The target is an integrase zinc-binding domain-containing protein from Phytophthora cactorum, and the sequence used here may be just one domain of it. Its binding site is a mostly helical surface that mixes aromatic and aliphatic side chains with charged ones.

Target sequence: MAYRNDESLASLVRFLTAGKEAKSEWLSPRQRSRLHRYEWQDGLLYYRVEPHEPLRVVVPNDEDLKFDILQEAHDAPSSGHLGREKTFLSVSQAFWWTHMYKWVTLYVKTCETCQR

The starting design is a minibinder of 81 residues: MRFTEREVRRALRRHRRIFLRRMRRARTVRARFNVQWRFIEAIEDDLGVDFDEDEVRRLFDGPSPPVDRLVEIYRAAEARQ

Co-folded model of the target and the binder:
């Protein structure tokens, strides 16, 4: 359900949940080459950046959800409006989505502009 | 060949007008962020570029980047592709 609005992620979930009925033609060549990085567990898609690193939750293509995650990581009282790098490190410990560093860059820039 | 100089400037003027209209209506930090991100996406999709982090910062350096600066930023991204 959560991944149905992104055809690329939906195809991955379909493949990972189909068992023996999975067909490689459901995936692009790029998806097939990276398939070993993905895991499906308890209704969520996970991504592994390197073989020995912890799994990260793949965030659905939902701008409001991504914004909420960044806001929580950056604006939390204990965090105190961290810079770009610390905000990225904080979010990336648990989450993954494409262009995440660019998202964080814009978020920190926007926050600085609004506080002025 | 993808686009003439005239086509690039026309597209950037159009995206800038849409961006400014939407920013005038954006009253929250979230709304402003969403307008800015969609401005990036719209240019990238329309003109076939992928802005890097420095280019993203330059796009929003000031309240309203002039078209000539948008062209300069686009050309930097295009050359890197």
């Amino acid at each position: 359900m959560a991944y149905r609005n992104d055809e690329s992620l939906a195809s991955l979930v379909r493949f990972l949940t189909a068992g023996k009925e999975a067909k490689s033609e459901w995936l692009s060549p790029r998806q097939r080459s990276r398939l070993h990085r993905y895991e499906w567990q308890d209704g969520l898609l996970y991504y592994r950046v390197e073989p020995h690193e912890p799994l990260r939750v793949v965030v659905p293509n939902d701008e409001d959800l991504k914004f909420d995650i960044l806001q929580e990581a950056h604006d939390a009282p204990s965090s105190g409006h961290l810079g770009r790098e610390k905000t990225f490190l904080s979010v990336s410990q648990a989450f993954w989505w494409t262009h995440m560093y660019k998202w964080v860059t814009l978020y920190v820039k926007t926050c600085e502009t609004c506080q002025r | 060949m993808r686009f003439t100089e005239r086509e690039v400037r026309r597209a950037l003027r159009r995206h800038r007008r849409i961006f400014l209209r939407r920013m005038r209506r954006a009253r929250t930090v979230r709304a402003r962020f969403n307008v800015q991100w969609r401005f990036i996406e719209a240019i990238e999709d329309d003109l076939g570029v992928d802005f890097d982090e420095d280019e993203v910062r330059r796009l929003f350096d000031g309240p309203s980047p002039p078209v000539d600066r948008l062209v300069e930023i686009y050309r930097a991204a295009e050359a890197r592709q």

Every structure and every shift in binding described here comes from calculation, not from experiment.

The binder meets the target with helix 2, helix 3 and the loop between them. Helix 2 lies across the target's F67, W103, L106 and Y107, near the acidic E63, D64 and D68, while the loop and helix 3 face the target's Y101, K102, T105 and L106. Each mutant is made from the working design, meaning the best so far, and is compared with it.

The first mutant, F33H/Q36A, changes two positions in helix 2. F33 rests against the target's F67, W103, L106 and Y107, and Q36 touches target L106 and hydrogen-bonds to T110. The pair is predicted to be harmless, but with no gain it is not kept. H33 has the same neighbors as the phenylalanine, which suggests that another flat ring can serve here. A36 loses the hydrogen bond, perhaps offset by new contacts such as a hydrogen bond from binder N34 to target D64.

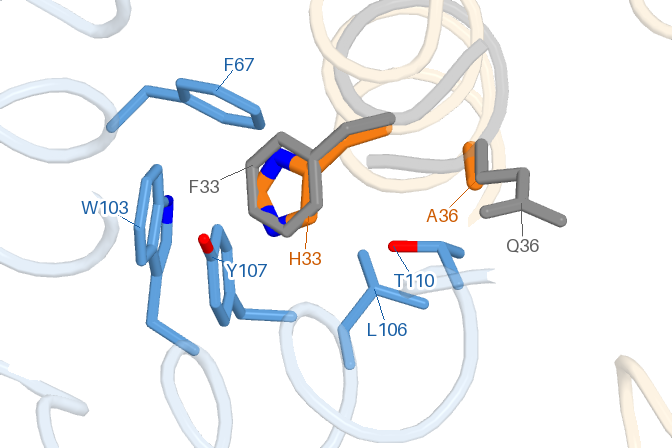
F33H/Q36A beside target F67, W103, L106, Y107 and T110, with old side chains in gray, new ones in orange and target residues in blue. Throughout, dashed lines are the polar contacts of just the one model drawn; only those that persist from model to model count as bonds in the text.

R32K exchanges one positive side chain for another in helix 2, where the arginine only grazes the target's C114. The mutant ranks about the same, and R32 stays. The lysine makes no lasting contact with the target, so this position probably contributes little to the interface.

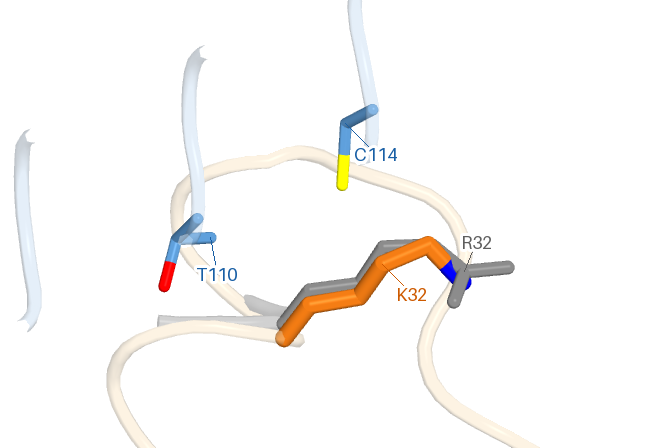
R32K with target T110 and C114.

In R30F/F33L, a swap at F33 is joined by one a turn earlier in helix 2. R30 forms salt bridges with the target's D64 and D68, hydrogen-bonds to the D64 backbone and, like F33, leans on target F67. The calculation strongly disfavors this mutant, and it cannot be placed reliably on the target. Losing the charge pairing is a plausible cause, though the missing ring at position 33 may matter too.

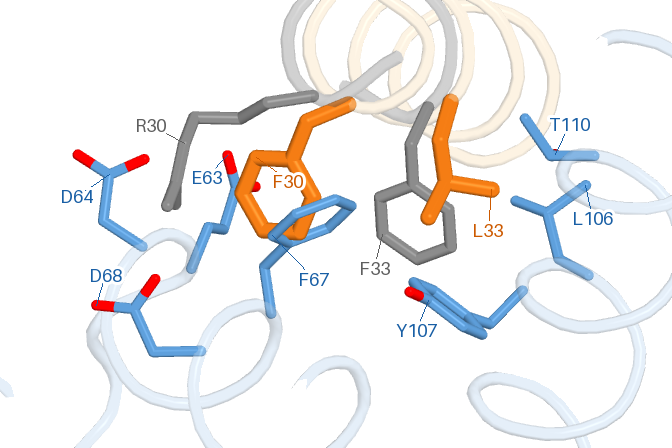
R30F/F33L laid onto the working design's pose, with target residues including D64, F67, D68 and Y107.

F51Y/F60M alters two other phenylalanines. F51, in the loop, hydrogen-bonds through its backbone to the target's K102, and F60, in helix 3, touches target L106. The swaps are predicted to be harmful. No trustworthy model of the complex emerges, so contacts cannot explain the result. One possibility is that these rings help hold the loop and helix 3 in place.

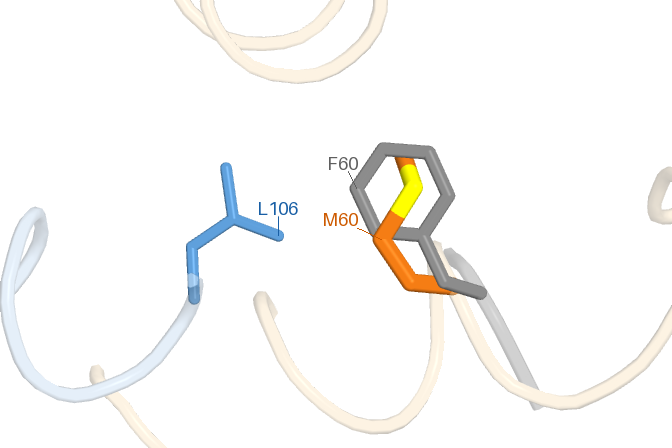
The F60M swap next to target L106.

R30L/F33Q returns to the helix 2 arginine that pairs with target D64 and D68 and the ring that sits among the target's aromatic residues. It ranks far worse than the working design. Its placement on the target is uncertain, but leucine cannot form salt bridges and glutamine offers no ring, so either swap could be responsible.

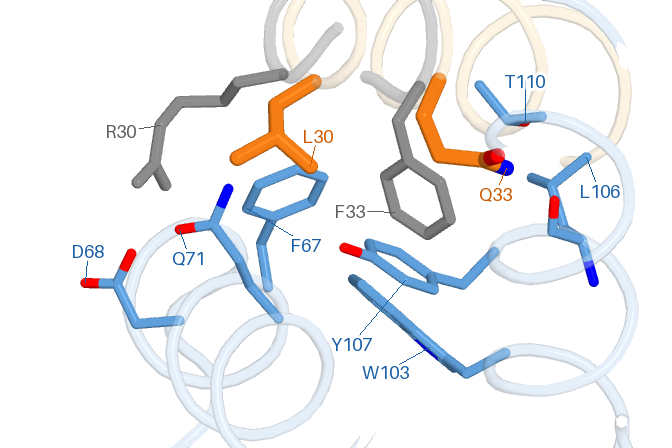
R30L/F33Q superimposed on the working design's pose, with target residues including F67, D68, W103 and Y107.

N34L replaces a small polar residue in helix 2 that only brushes the target's E63 and D64. This swap is predicted to stabilize the complex greatly, and the mutant becomes the working design. L34 packs against target E63 and W103. The likely reason for the gain is that leucine extends the nonpolar face formed by the binder's F33 and W37, covering more of the target's tryptophan from a position that was doing little.

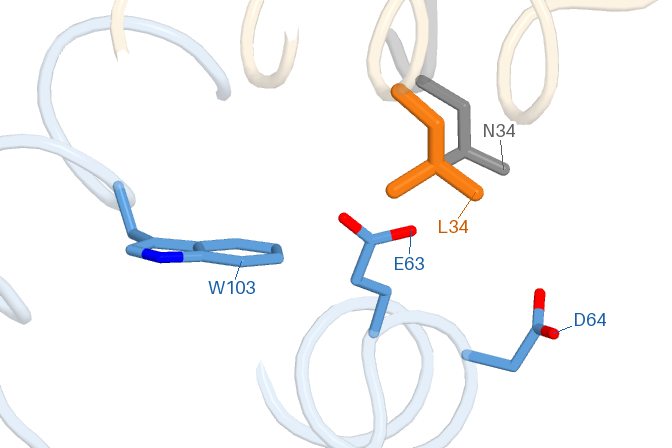
N34L with target E63, D64 and W103.

L34K/E53R puts positive charges at two sites. One is the leucine now lying against target E63 and W103, and the other is E53 in helix 3, which touches target Y101 and T105. The calculation disfavors the combination. K34 makes a salt bridge with target D64 but gives up the leucine's packing, while R53 keeps its neighbors and adds a hydrogen bond to target Y101. The new polar bonds seem not to repay the lost packing, although neither swap is tested alone.

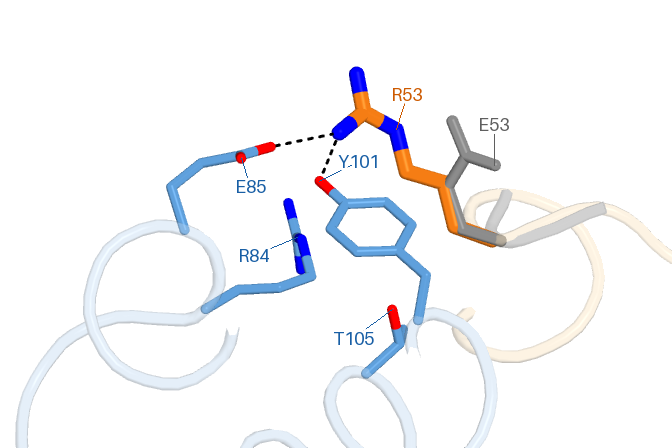
The E53R swap among target R84, E85, Y101 and T105.

F51L/S64F changes two loop residues: F51, whose backbone bonds to the target's K102, and S64, which has no stable contact with the target. The mutant ranks worse. L51 preserves the backbone bond and F64 finds no partner, but in helix 3, V56 loses touch with target L106 and R57 with target T105. The effect may be indirect, with altered loops changing how that helix sits.

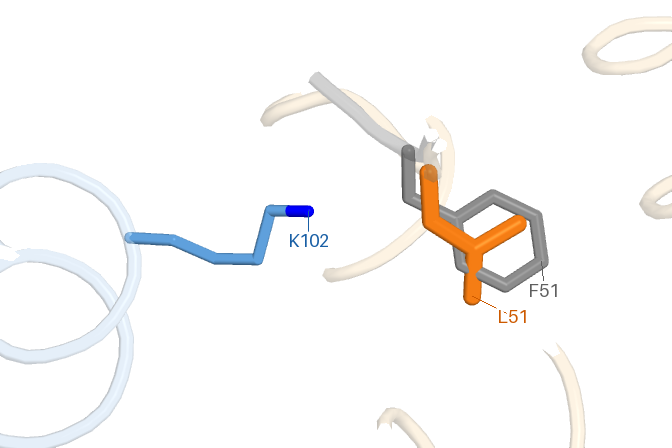
The F51L swap beside target K102.

F33T/R57L combines a swap in helix 2 with one in helix 3. F33 contacts the target's F67, W103, L106 and Y107, while R57 lies along target T105 and K109, close to the like charge of R84. Together the swaps are predicted to destabilize the complex. L57 keeps the packing without the repulsion, but T33 reaches only target F67. Nearby contacts also rearrange: binder W37 moves from target H99 toward K66, F67 and L70, and binder L34 leaves target W103. Threonine is probably too small to replace the ring, though R57L may share the blame.

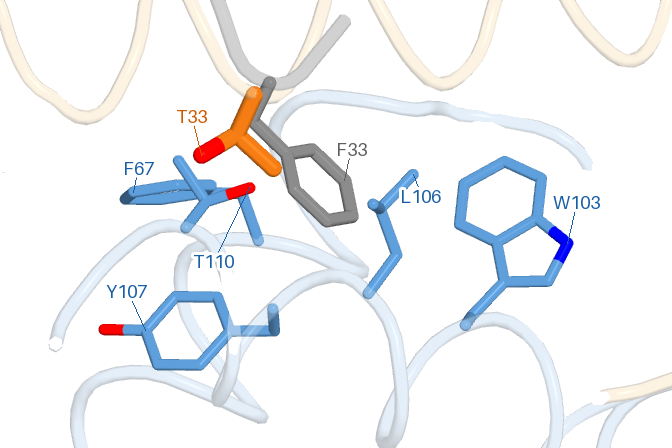
The F33T swap with target F67, W103, L106, Y107 and T110.

W37F exchanges aromatic side chains in helix 2, where the tryptophan lies against the target's H99, K102, W103 and L106. The swap is predicted to be very harmful. F37 no longer reaches target H99, and other contacts slip, including the hydrogen bond from binder Q36 to target T110. An aromatic ring alone appears insufficient here, and the larger indole may be needed to span the surface and seat the helix.

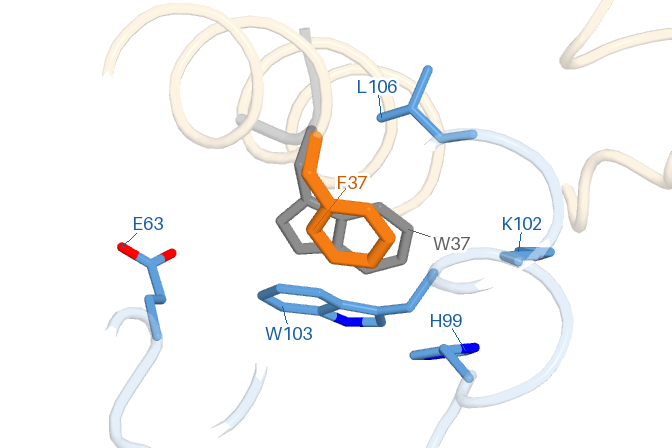
W37F among target E63, H99, K102, W103 and L106.

F33P is a single swap of the helix 2 ring that meets target F67, W103, L106 and Y107. It ranks far worse, and no dependable pose is found. Proline removes the ring and also lacks the backbone hydrogen that a helix uses for bonding, so the result may reflect a distorted helix as much as lost packing.

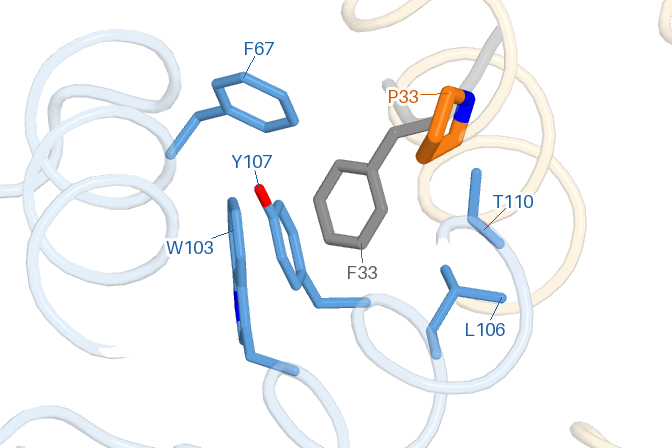
F33P laid onto the working design's pose, with target F67, W103, L106, Y107 and T110.

L34V keeps a nonpolar side chain at the helix 2 position that touches the target's E63 and W103. The calculation disfavors it heavily. V34 scarcely reaches target E63 and misses W103. Asparagine, lysine and valine all lack that tryptophan contact and all fare worse than leucine, the lysine in a double mutant, which suggests that the position needs reach as well as nonpolar character. Valine's branching near the backbone also suits helices less well.

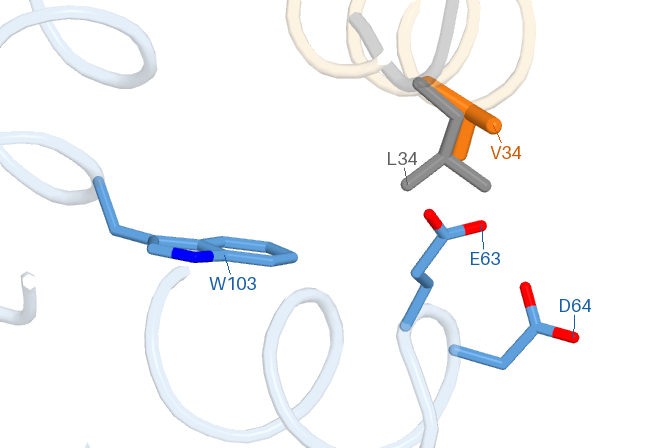
L34V with target E63, D64 and W103.

E44Q neutralizes a helix 2 glutamate that forms a salt bridge with the target's K102. The change is predicted to be harmless but no help, so E44 remains. Q44 hydrogen-bonds to the same lysine. A neutral polar partner seems sufficient, perhaps because the binder's D50 also pairs with that charge.

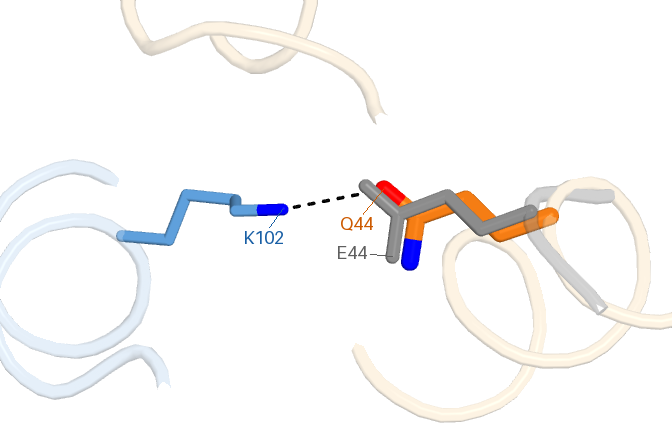
E44Q beside target K102.

V29R/E78R introduces two arginines. V29, in helix 2, touches the target's C114, whereas E78, in helix 4, has no consistent target contact. The mutant is predicted to be helpful, and both swaps join N34L in the working design. R29 lies against target F67 and Y107 and hydrogen-bonds to the Y107 backbone and to T110, while binder Q36 gives up its own bond to that threonine. Arginine's length and polar tip plausibly let it pack and bond at once. R78 stays clear of the target, so the contacts point to position 29, but no mutant separates the two swaps.

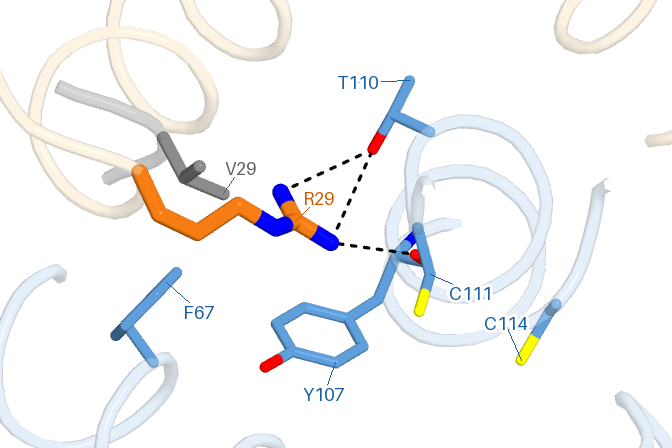
The V29R swap with target F67, Y107, T110, C111 and C114.

F51Y/F60N revisits the loop residue bonded to target K102 and the helix 3 ring resting on target L106. It is predicted to destabilize the complex severely. The binder shifts: N60 hydrogen-bonds to the target's R84, E85 and Y101, Y51 merely skims target H99, and the salt bridge from binder D50 to target K102 disappears. The new bonds apparently cannot make up for the disturbed fit. Both mutants that change F60 also carry F51Y, so the cost cannot be assigned to either position.

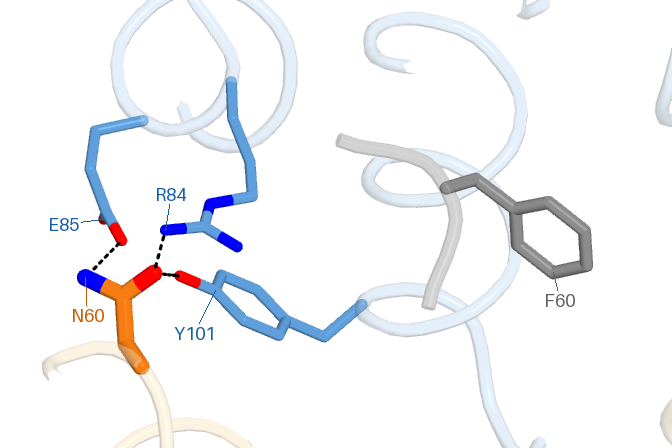
The F60N swap with target R84, E85 and Y101, the previous binder laid onto the mutant's pose.

F3L changes a loop residue near the binder's N-terminus that makes no steady contact with the target. The mutant ranks about level with the working design and is not carried forward. L3 does not engage the target either, which probably explains the lack of effect.

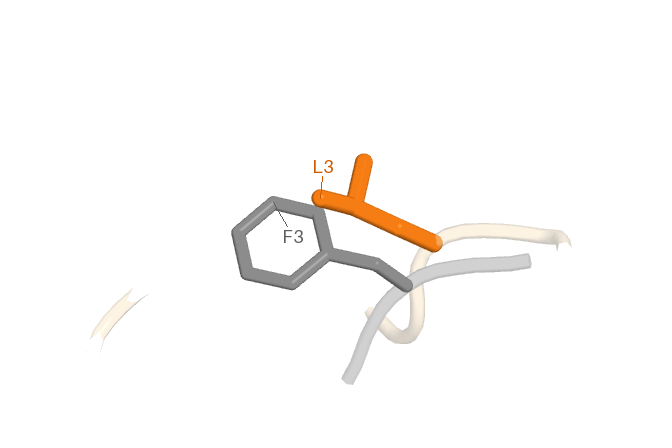
The F3L swap, with no target residue near enough to be drawn.

The best design overall is V29R/N34L/E78R, which ranks far better than the start and has a confidently predicted interface.

Final sequence: MRFTEREVRRALRRHRRIFLRRMRRARTRRARFLVQWRFIEAIEDDLGVDFDEDEVRRLFDGPSPPVDRLVEIYRAARARQ

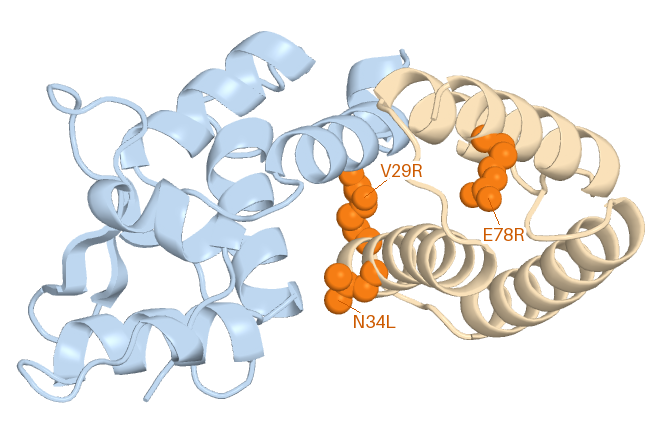
The whole final complex, with the target in pale blue, the binder in pale orange and the side chains that differ from the start as orange spheres.

Against this target, the predictions favor a binder helix that covers the patch of F67, W103, L106 and Y107 with side chains large enough to reach it. On the binder, that means tryptophan at 37, leucine at 34 and a flat ring at 33, where phenylalanine serves and histidine appears tolerable. Beside this core, they favor arginine at 30 facing the target's D64 and D68, and arginine at 29 reaching target Y107 and T110, though both conclusions rest on double mutants. The target's K102 is met by the binder's D50, the backbone of F51 and either glutamate or glutamine at 44, and the phenylalanines at 51 and 60 are best retained.

The predictions disfavor shorter side chains at binder positions 34 and 37, proline at 33, and the combinations that remove the ring at 33. They also caution against giving up close nonpolar packing for extra salt bridges or hydrogen bonds, since mutants making that trade rank worse despite their new bonds.